Side-chain swaps in a minibinder against a minor capsid protein

The target was the minor capsid protein from Eubacteriales.

Target sequence, possibly a single domain: MKPIPKELLLHTATLQTVTQDAWQSDTITNTVTLTKIRVEPSAKLVSDKQGRQITLSAALLYDCRSSRPKGVQFSQGQRILFDGKQYTIELIEPMYDGRRLHHYELGLTTWQE

Starting binder sequence: SQSPAARRRMRRVGLRLARRILRSLDPDDIPLAFAVLKIADRSQGRQDRVDAADRVQRSGDPALQMAFLRRARRAVARELRQ

Predicted starting complex, target first:
């Protein structure tokens, strides 16, 4: 099983786990620096479980062998900070090599405050 | 950003990496091959090609995936000659 080539994994981003309090104010409960990843613009329409259309604006590639930190867990609603922009993780696609996880592709939307 | 020459250089780097991965077409490398191919197509602004690759990848059918990747190999080789 070969990882995504290192020449394509040159980006760094910040992953934040966010919760809302009763006043709908965001509280960051965890922050992780992702390294050896790739973030690319990607325009794609998807529907959520309520049937609402969501426009994805970026894709983040996390290679399970090369990207750091190891053991990171992705959840819908986490925030990605990259290149001065804020994103929300809307879609988490694990990509398997047979039965072994190879990489994640995360579908991101631009976060609006 | 980058100049048009720099963007062409980065596009060709992606295409050369895709050609390398697609040369063997090892079924154990299917997720790698799709990842590199989609990276190359995104860098060219070809979302239509990314969407086509996504549909084939999501089919979960190794025979369809391999057939698509064989065609992609020829297309990548053709683009590198330009």
């Amino acid at each position: 099983m070969k990882p995504i080539p290192k020449e394509l994994l040159l980006h760094t981003a910040t992953l934040q786990t966010v919760t809302q309090d009763a006043w709908q104010s965001d509280t960051i409960t965890n922050t992780v620096t992702l390294t050896k990843i790739r973030v690319e613009p990607s325009a794609k329409l998807v529907s959520d479980k309520q049937g609402r259309q969501i426009t994805l604006s970026a894709a983040l590639l996390y290679d399970c062998r090369s990207s750091r930190p190891k053991g990171v867990q992705f959840s819908q609603g986490q925030r990605i900070l990259f290149d001065g922009k804020q994103y929300t993780i809307e879609l988490i696609e694990p990509m398997y090599d047979g039965r072994r996880l190879h990489h994640y592709e995360l579908g991101l939307t631009t976060w609006q405050e | 950003s980058q100049s048009p020459a720099a963007r062409r250089r980065m596009r060709r780097v992606g295409l050369r990496l895709a050609r390398r991965i697609l040369r063997s077409l090892d079924p154990d490398d299917i997720p790698l091959a799709f990842a590199v191919l989609k990276i190359a197509d995104r860098s060219q602004g070809r979302q239509d090609r990314v969407d086509a690759a996504d549909r084939v990848q999501r089919s979960g059918d190794p025979a369809l995936q391999m057939a698509f990747l064989r065609r992609a190999r020829r297309a990548v080789a053709r683009e590198l000659r330009q």

Every structure and binding outcome here came from computation rather than experiment.

1. The first variant made the swaps P31K and Q47N in the starting binder, the initial template. P31, on helix 2, had rested against target Y96, D97 and H102, while Q47, on helix 3, hydrogen-bonded to the backbone of target A43. Once both were introduced, the predicted interaction weakened sharply. No reliable pose emerged, though lysine may have suited that partly aromatic patch poorly.

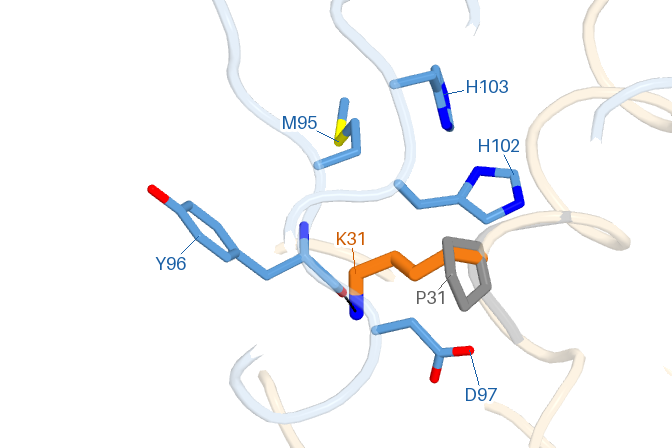
P31K near target Y96, D97 and H102, with the old side chain gray, the new one orange and target residues blue. The close-ups each come from a single predicted structure, whose polar contacts are dashed; only those that persist from model to model count as bonds in the text.

2. D29Y and Q57Y replaced, respectively, a salt bridge to target K2 and a contact with target M95. The result: a worse predicted binder. Its placement was uncertain, but losing the charge pair was a plausible cost.

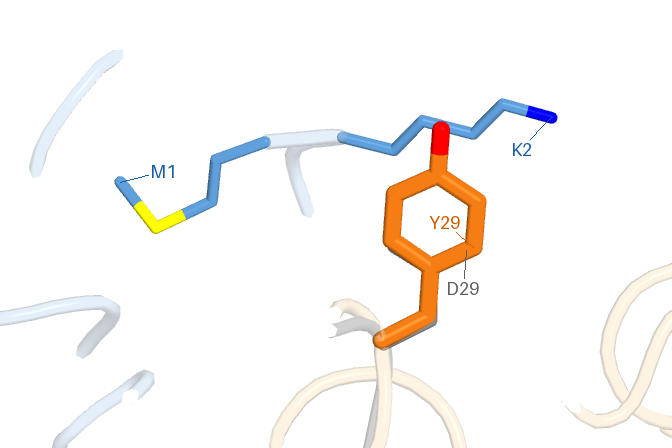
D29Y beside target M1 and K2.

3. Next came L17F, D29S, K38I and D54N. L17, on helix 1, had touched target P5 and L8; the others formed salt bridges with target K2, E105 and K44, respectively. After these swaps, the predicted affinity was much lower. The complex could not be modelled with confidence, perhaps because so much charge pairing went at once.

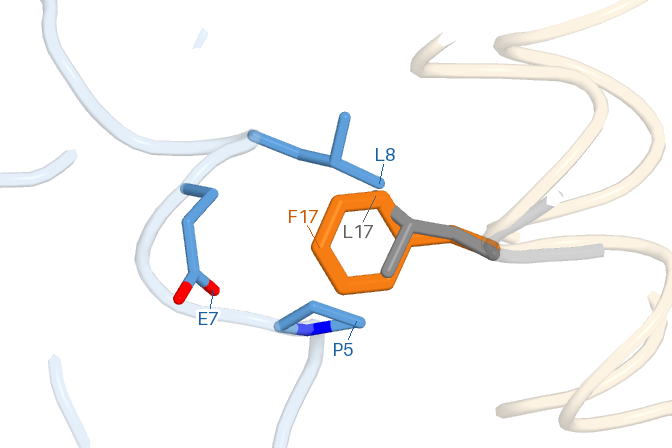
L17F with target P5, E7 and L8.

4. L17M, P31D, Q57Y and R58T altered the contacts with target P5 and L8, the Y96 patch, M95 and E93, in that order. Once they were introduced, the modelled interaction weakened greatly. There was no dependable pose, although an aspartate near target D97 could have been repelled.

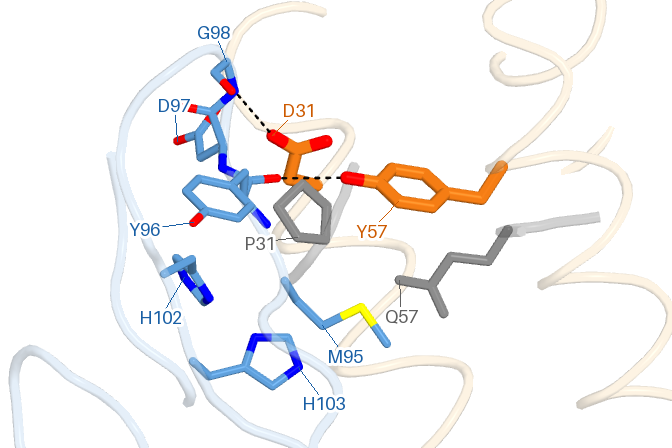
P31D and Q57Y around target M95, Y96, D97 and H102.

5. L32Y and A35Y put aromatic rings on helix 2. L32 had lain against target K2, I4 and H102, and A35 against target I4. The pair of tyrosines: a far worse binder by prediction. No trustworthy arrangement was found; the rings may have been too bulky for the space around target I4.

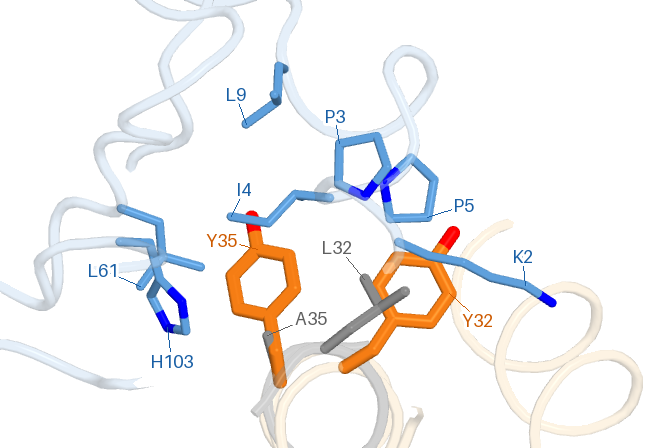
L32Y and A35Y near target K2, I4, L61 and H103.

6. This variant combined P31S, V36W, I39K and R58V. On helix 2, V36 had contacted target P5 and L8, and I39 target L8, R38, E40 and L61; binder P31 and R58 met the target's Y96 patch and E93. After the swaps, computed affinity was much lower. The binding mode was unresolved, but added bulk and charge could have disrupted the nonpolar packing.

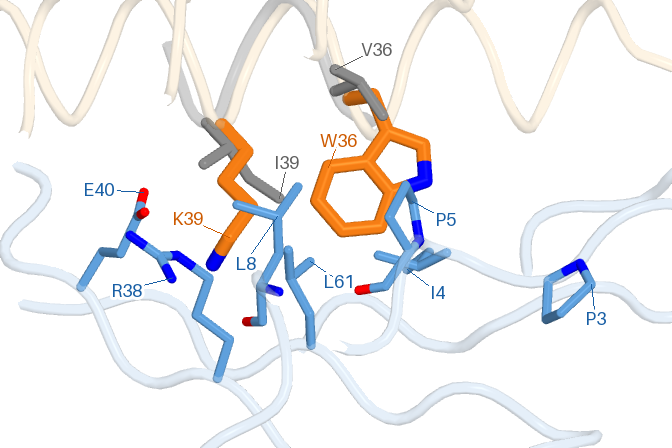
I39K and V36W, laid onto the earlier design's pose, with target P5, L8, R38, E40 and L61.

7. D29R, I39K, Q47N and Q57M changed residues that had met target K2, the surface around L61, A43 and M95, respectively. Once they were in place, the predicted interaction weakened severely. No firm pose resulted. Positive charges facing target K2 and R38 were possible liabilities.

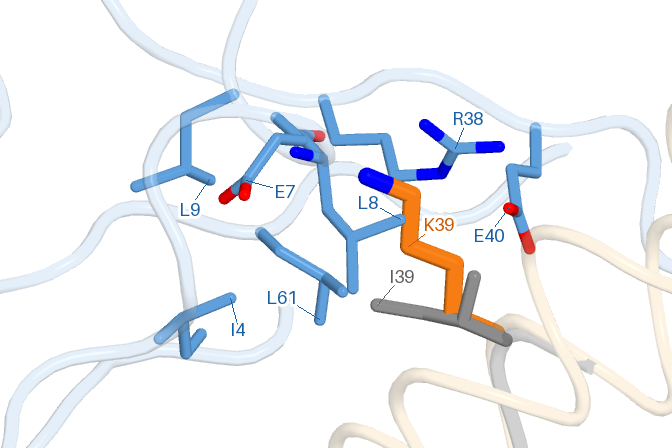
I39K, superposed on the earlier design's pose, among target L8, R38, E40 and L61.

8. V13I, on helix 1, and R73E, on helix 4, changed residues with no persistent target contact. Together: a far better predicted binder, which became the template. Neither new side chain engaged the target steadily. Elsewhere, binder I21 gained contact with target P5, and binder Q47 moved its hydrogen bond from the target's A43 backbone to S42. An indirect effect on the helices was possible, but the contacts did not clearly explain the gain.

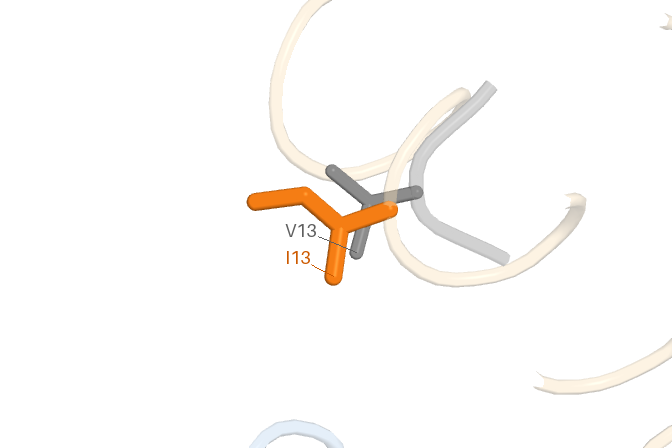
V13I, with no target residue near enough to be drawn.

9. A35Q and D54Y enlarged an alanine lying against target I4 and a helix 3 aspartate that paired with target K44 near E105. After these swaps, expected affinity was far below the template's. The pose was uncertain, leaving crowding and the lost charge pair as candidate causes.

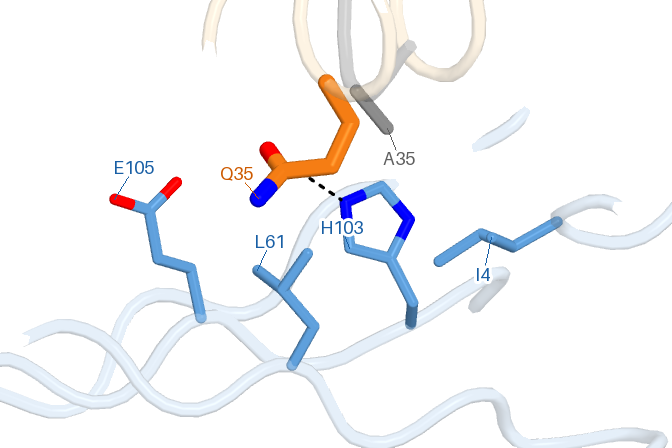
A35Q with target I4, L61, H103 and E105.

10. D28N removed a negative charge near target D97, while I39Y replaced the isoleucine among target L8, R38, E40 and L61. Once both were introduced, the computed interaction weakened markedly. No convincing complex emerged. A poor fit for tyrosine may have outweighed any relief from repulsion.

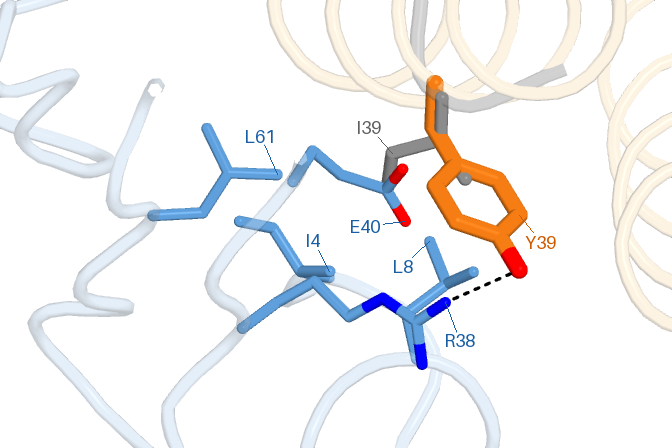
I39Y amid target L8, R38, E40 and L61.

11. D29F and R58T replaced the salt-bridge partners of target K2 and E93. The outcome: a much worse predicted binder. F29 still leaned against target K2, but T58 made no lasting contact, and binder Q47 returned its hydrogen bond to target A43. Nonpolar contact apparently could not make up for the lost charge pairs.

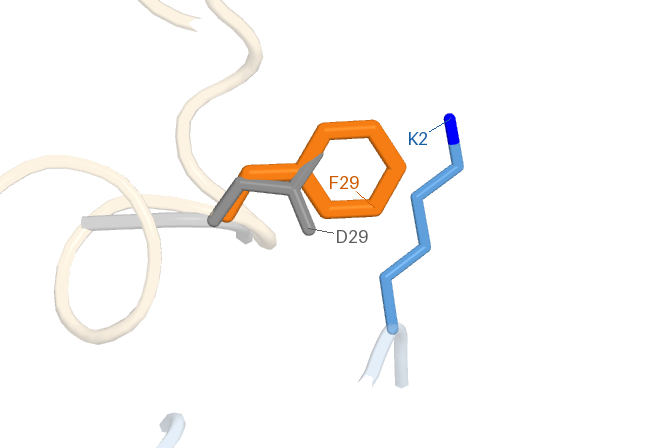
D29F next to target K2.

12. G14A, P31V, L32N and R58K came together. G14 had grazed target L8, P31 sat on the target's Y96 patch, L32 touched target K2, I4 and H102, and R58 paired with target E93. After the swaps, predicted affinity was higher, and this variant became the template. N32 hydrogen-bonded to the backbone of target P3 and I4, V31 additionally reached target M95, and A14 and K58 kept their predecessors' contacts. Binder D29 also gained a hydrogen bond to the target's K2 backbone. An amide can both donate and accept hydrogen bonds, which probably suited this stretch of backbone, though no swap was tested alone.

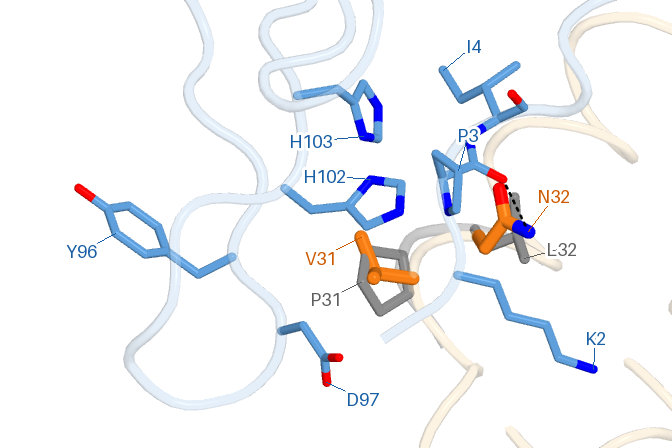
P31V and L32N with target K2, P3, I4, Y96, D97 and H102.

13. I21L and D54L changed a helix 1 contact with target P5 and the aspartate that paired with target K44 near E93 and E105. Once they were introduced, the modelled interaction weakened substantially. L21 lost steady contact, while L54 met target M95 instead. The salt bridge may have been worth keeping despite its acidic neighbours, although the lost packing could also have mattered.

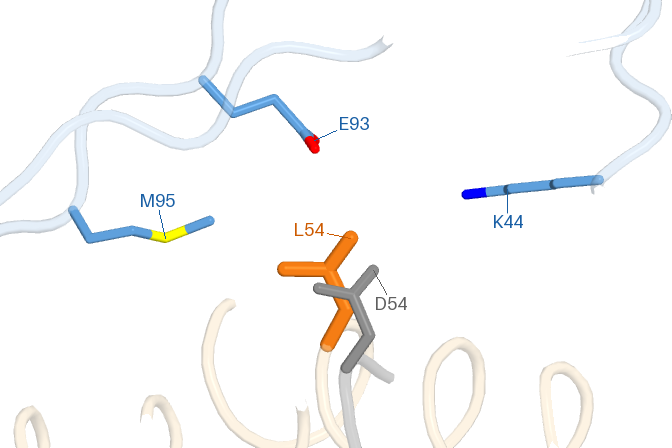
D54L near target K44, E93 and M95.

14. D29F and A35E replaced the aspartate bonded to target K2 and the alanine against target I4. This combination: a far worse binder in the prediction. No reliable pose was available, but the loss fitted a preference for a negative charge at binder position 29 and a small residue at 35.

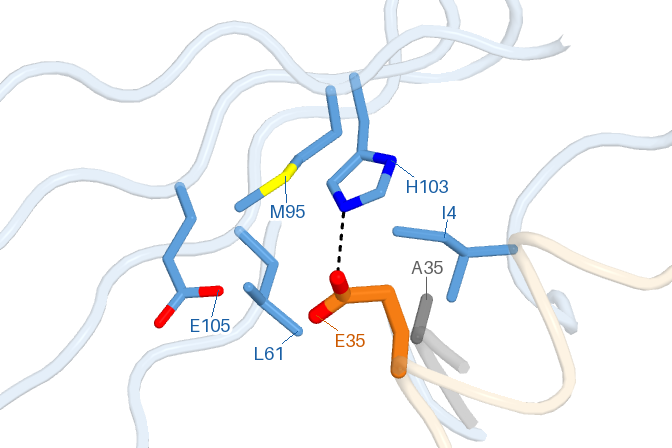
A35E with target I4, L61, H103 and E105.

15. V36I lengthened a side chain touching target P5 and L8, and K58R restored arginine opposite target E93. After both, predicted affinity was about the same, so the template stayed. I36 and R58 retained those partners, while binder L17 took over from I21 at target P5. Both positions seemed to tolerate conservative swaps.

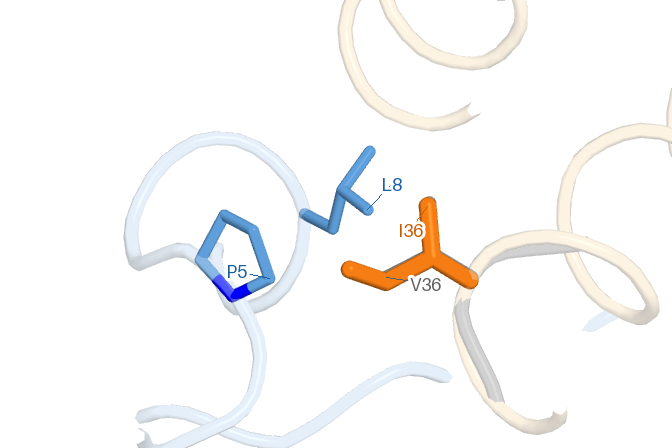
V36I beside target P5 and L8.

16. N32D and K58R changed the amide bonded to the target's P3 and I4 backbone and, again, the partner of target E93. Once they were introduced, the predicted interaction weakened sharply. D32 merely touched target K2, without those hydrogen bonds, and binder V31 lost target M95 and Y96. R58 kept its salt bridge and had been tolerated in variant 15, so N32D was the likelier cause: a carboxylate cannot donate hydrogen bonds to backbone carbonyls.

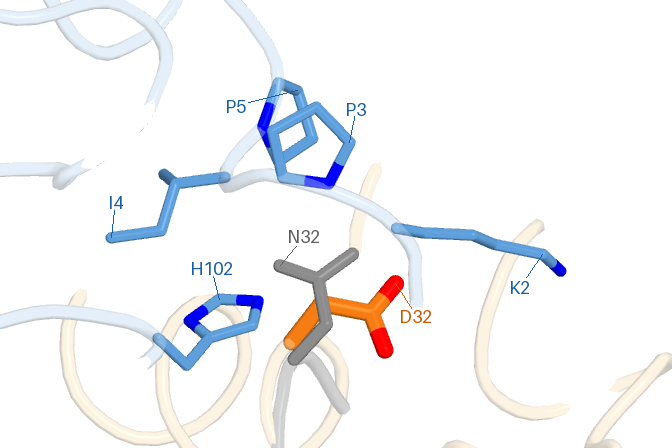
N32D alongside target K2, P3, I4 and H102.

17. D26R, in a loop, and A40I, on helix 2, altered residues without sustained target contact. The result: a better predicted binder, kept as the template. Neither new residue made steady contact. Binder L17 gained target P5 and E7, and binder N32 added a hydrogen bond to the target's K2 backbone, while binder I21, D29 and V31 each lost an interaction. These shifts offered no clear explanation.

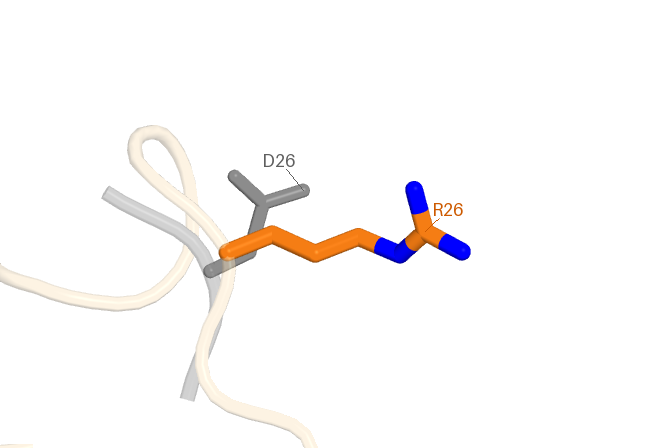
D26R, with no target residue close enough to show.

The best design was variant 17, predicted to bind far better than the start. It carried V13I, G14A, D26R, P31V, L32N, A40I, R58K and R73E.

Final binder sequence: SQSPAARRRMRRIALRLARRILRSLRPDDIVNAFAVLKIIDRSQGRQDRVDAADRVQKSGDPALQMAFLRRAERAVARELRQ

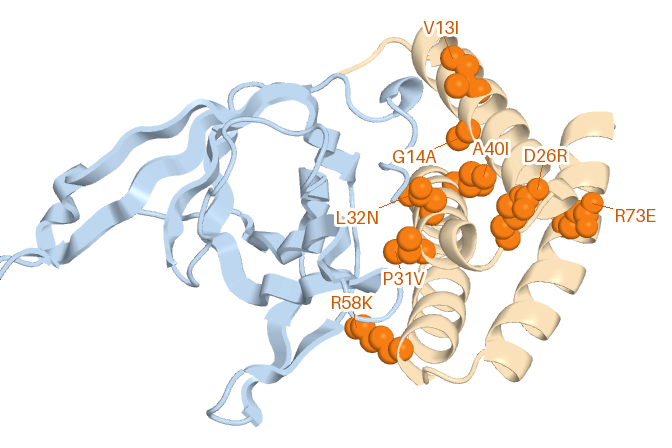
The final complex, with the target pale blue, the binder pale orange and side chains that differ from the start as orange spheres.

The predictions favored an interface centred on binder helix 2. Its nonpolar contacts used aliphatic side chains of modest size: V31 against target Y96, D97 and H102, valine or isoleucine at 36 against target P5 and L8, and I39 against target L8, R38, E40 and L61, supported by L17 from helix 1. They also favored a neutral amide at binder position 32, hydrogen-bonding to the target backbone from K2 to I4.

Around this centre, the favored design kept complementary charges: binder D29 for target K2, binder K38 and R42 for target E105, binder R42 also for target E40, binder D54 for target K44, and a basic residue at 58 for target E93. Binder Q47 bonded to the backbone of target A43.

The predictions disfavored variants that removed salt bridges, enlarged binder A35, put charges at 31, 32 or 39, or placed large rings at 32, 36 or 39. Because swaps always came in groups, these preferences remained inferences. Positions outside the interface also deserved attention, since two of the three predicted gains came from swaps with no steady target contact.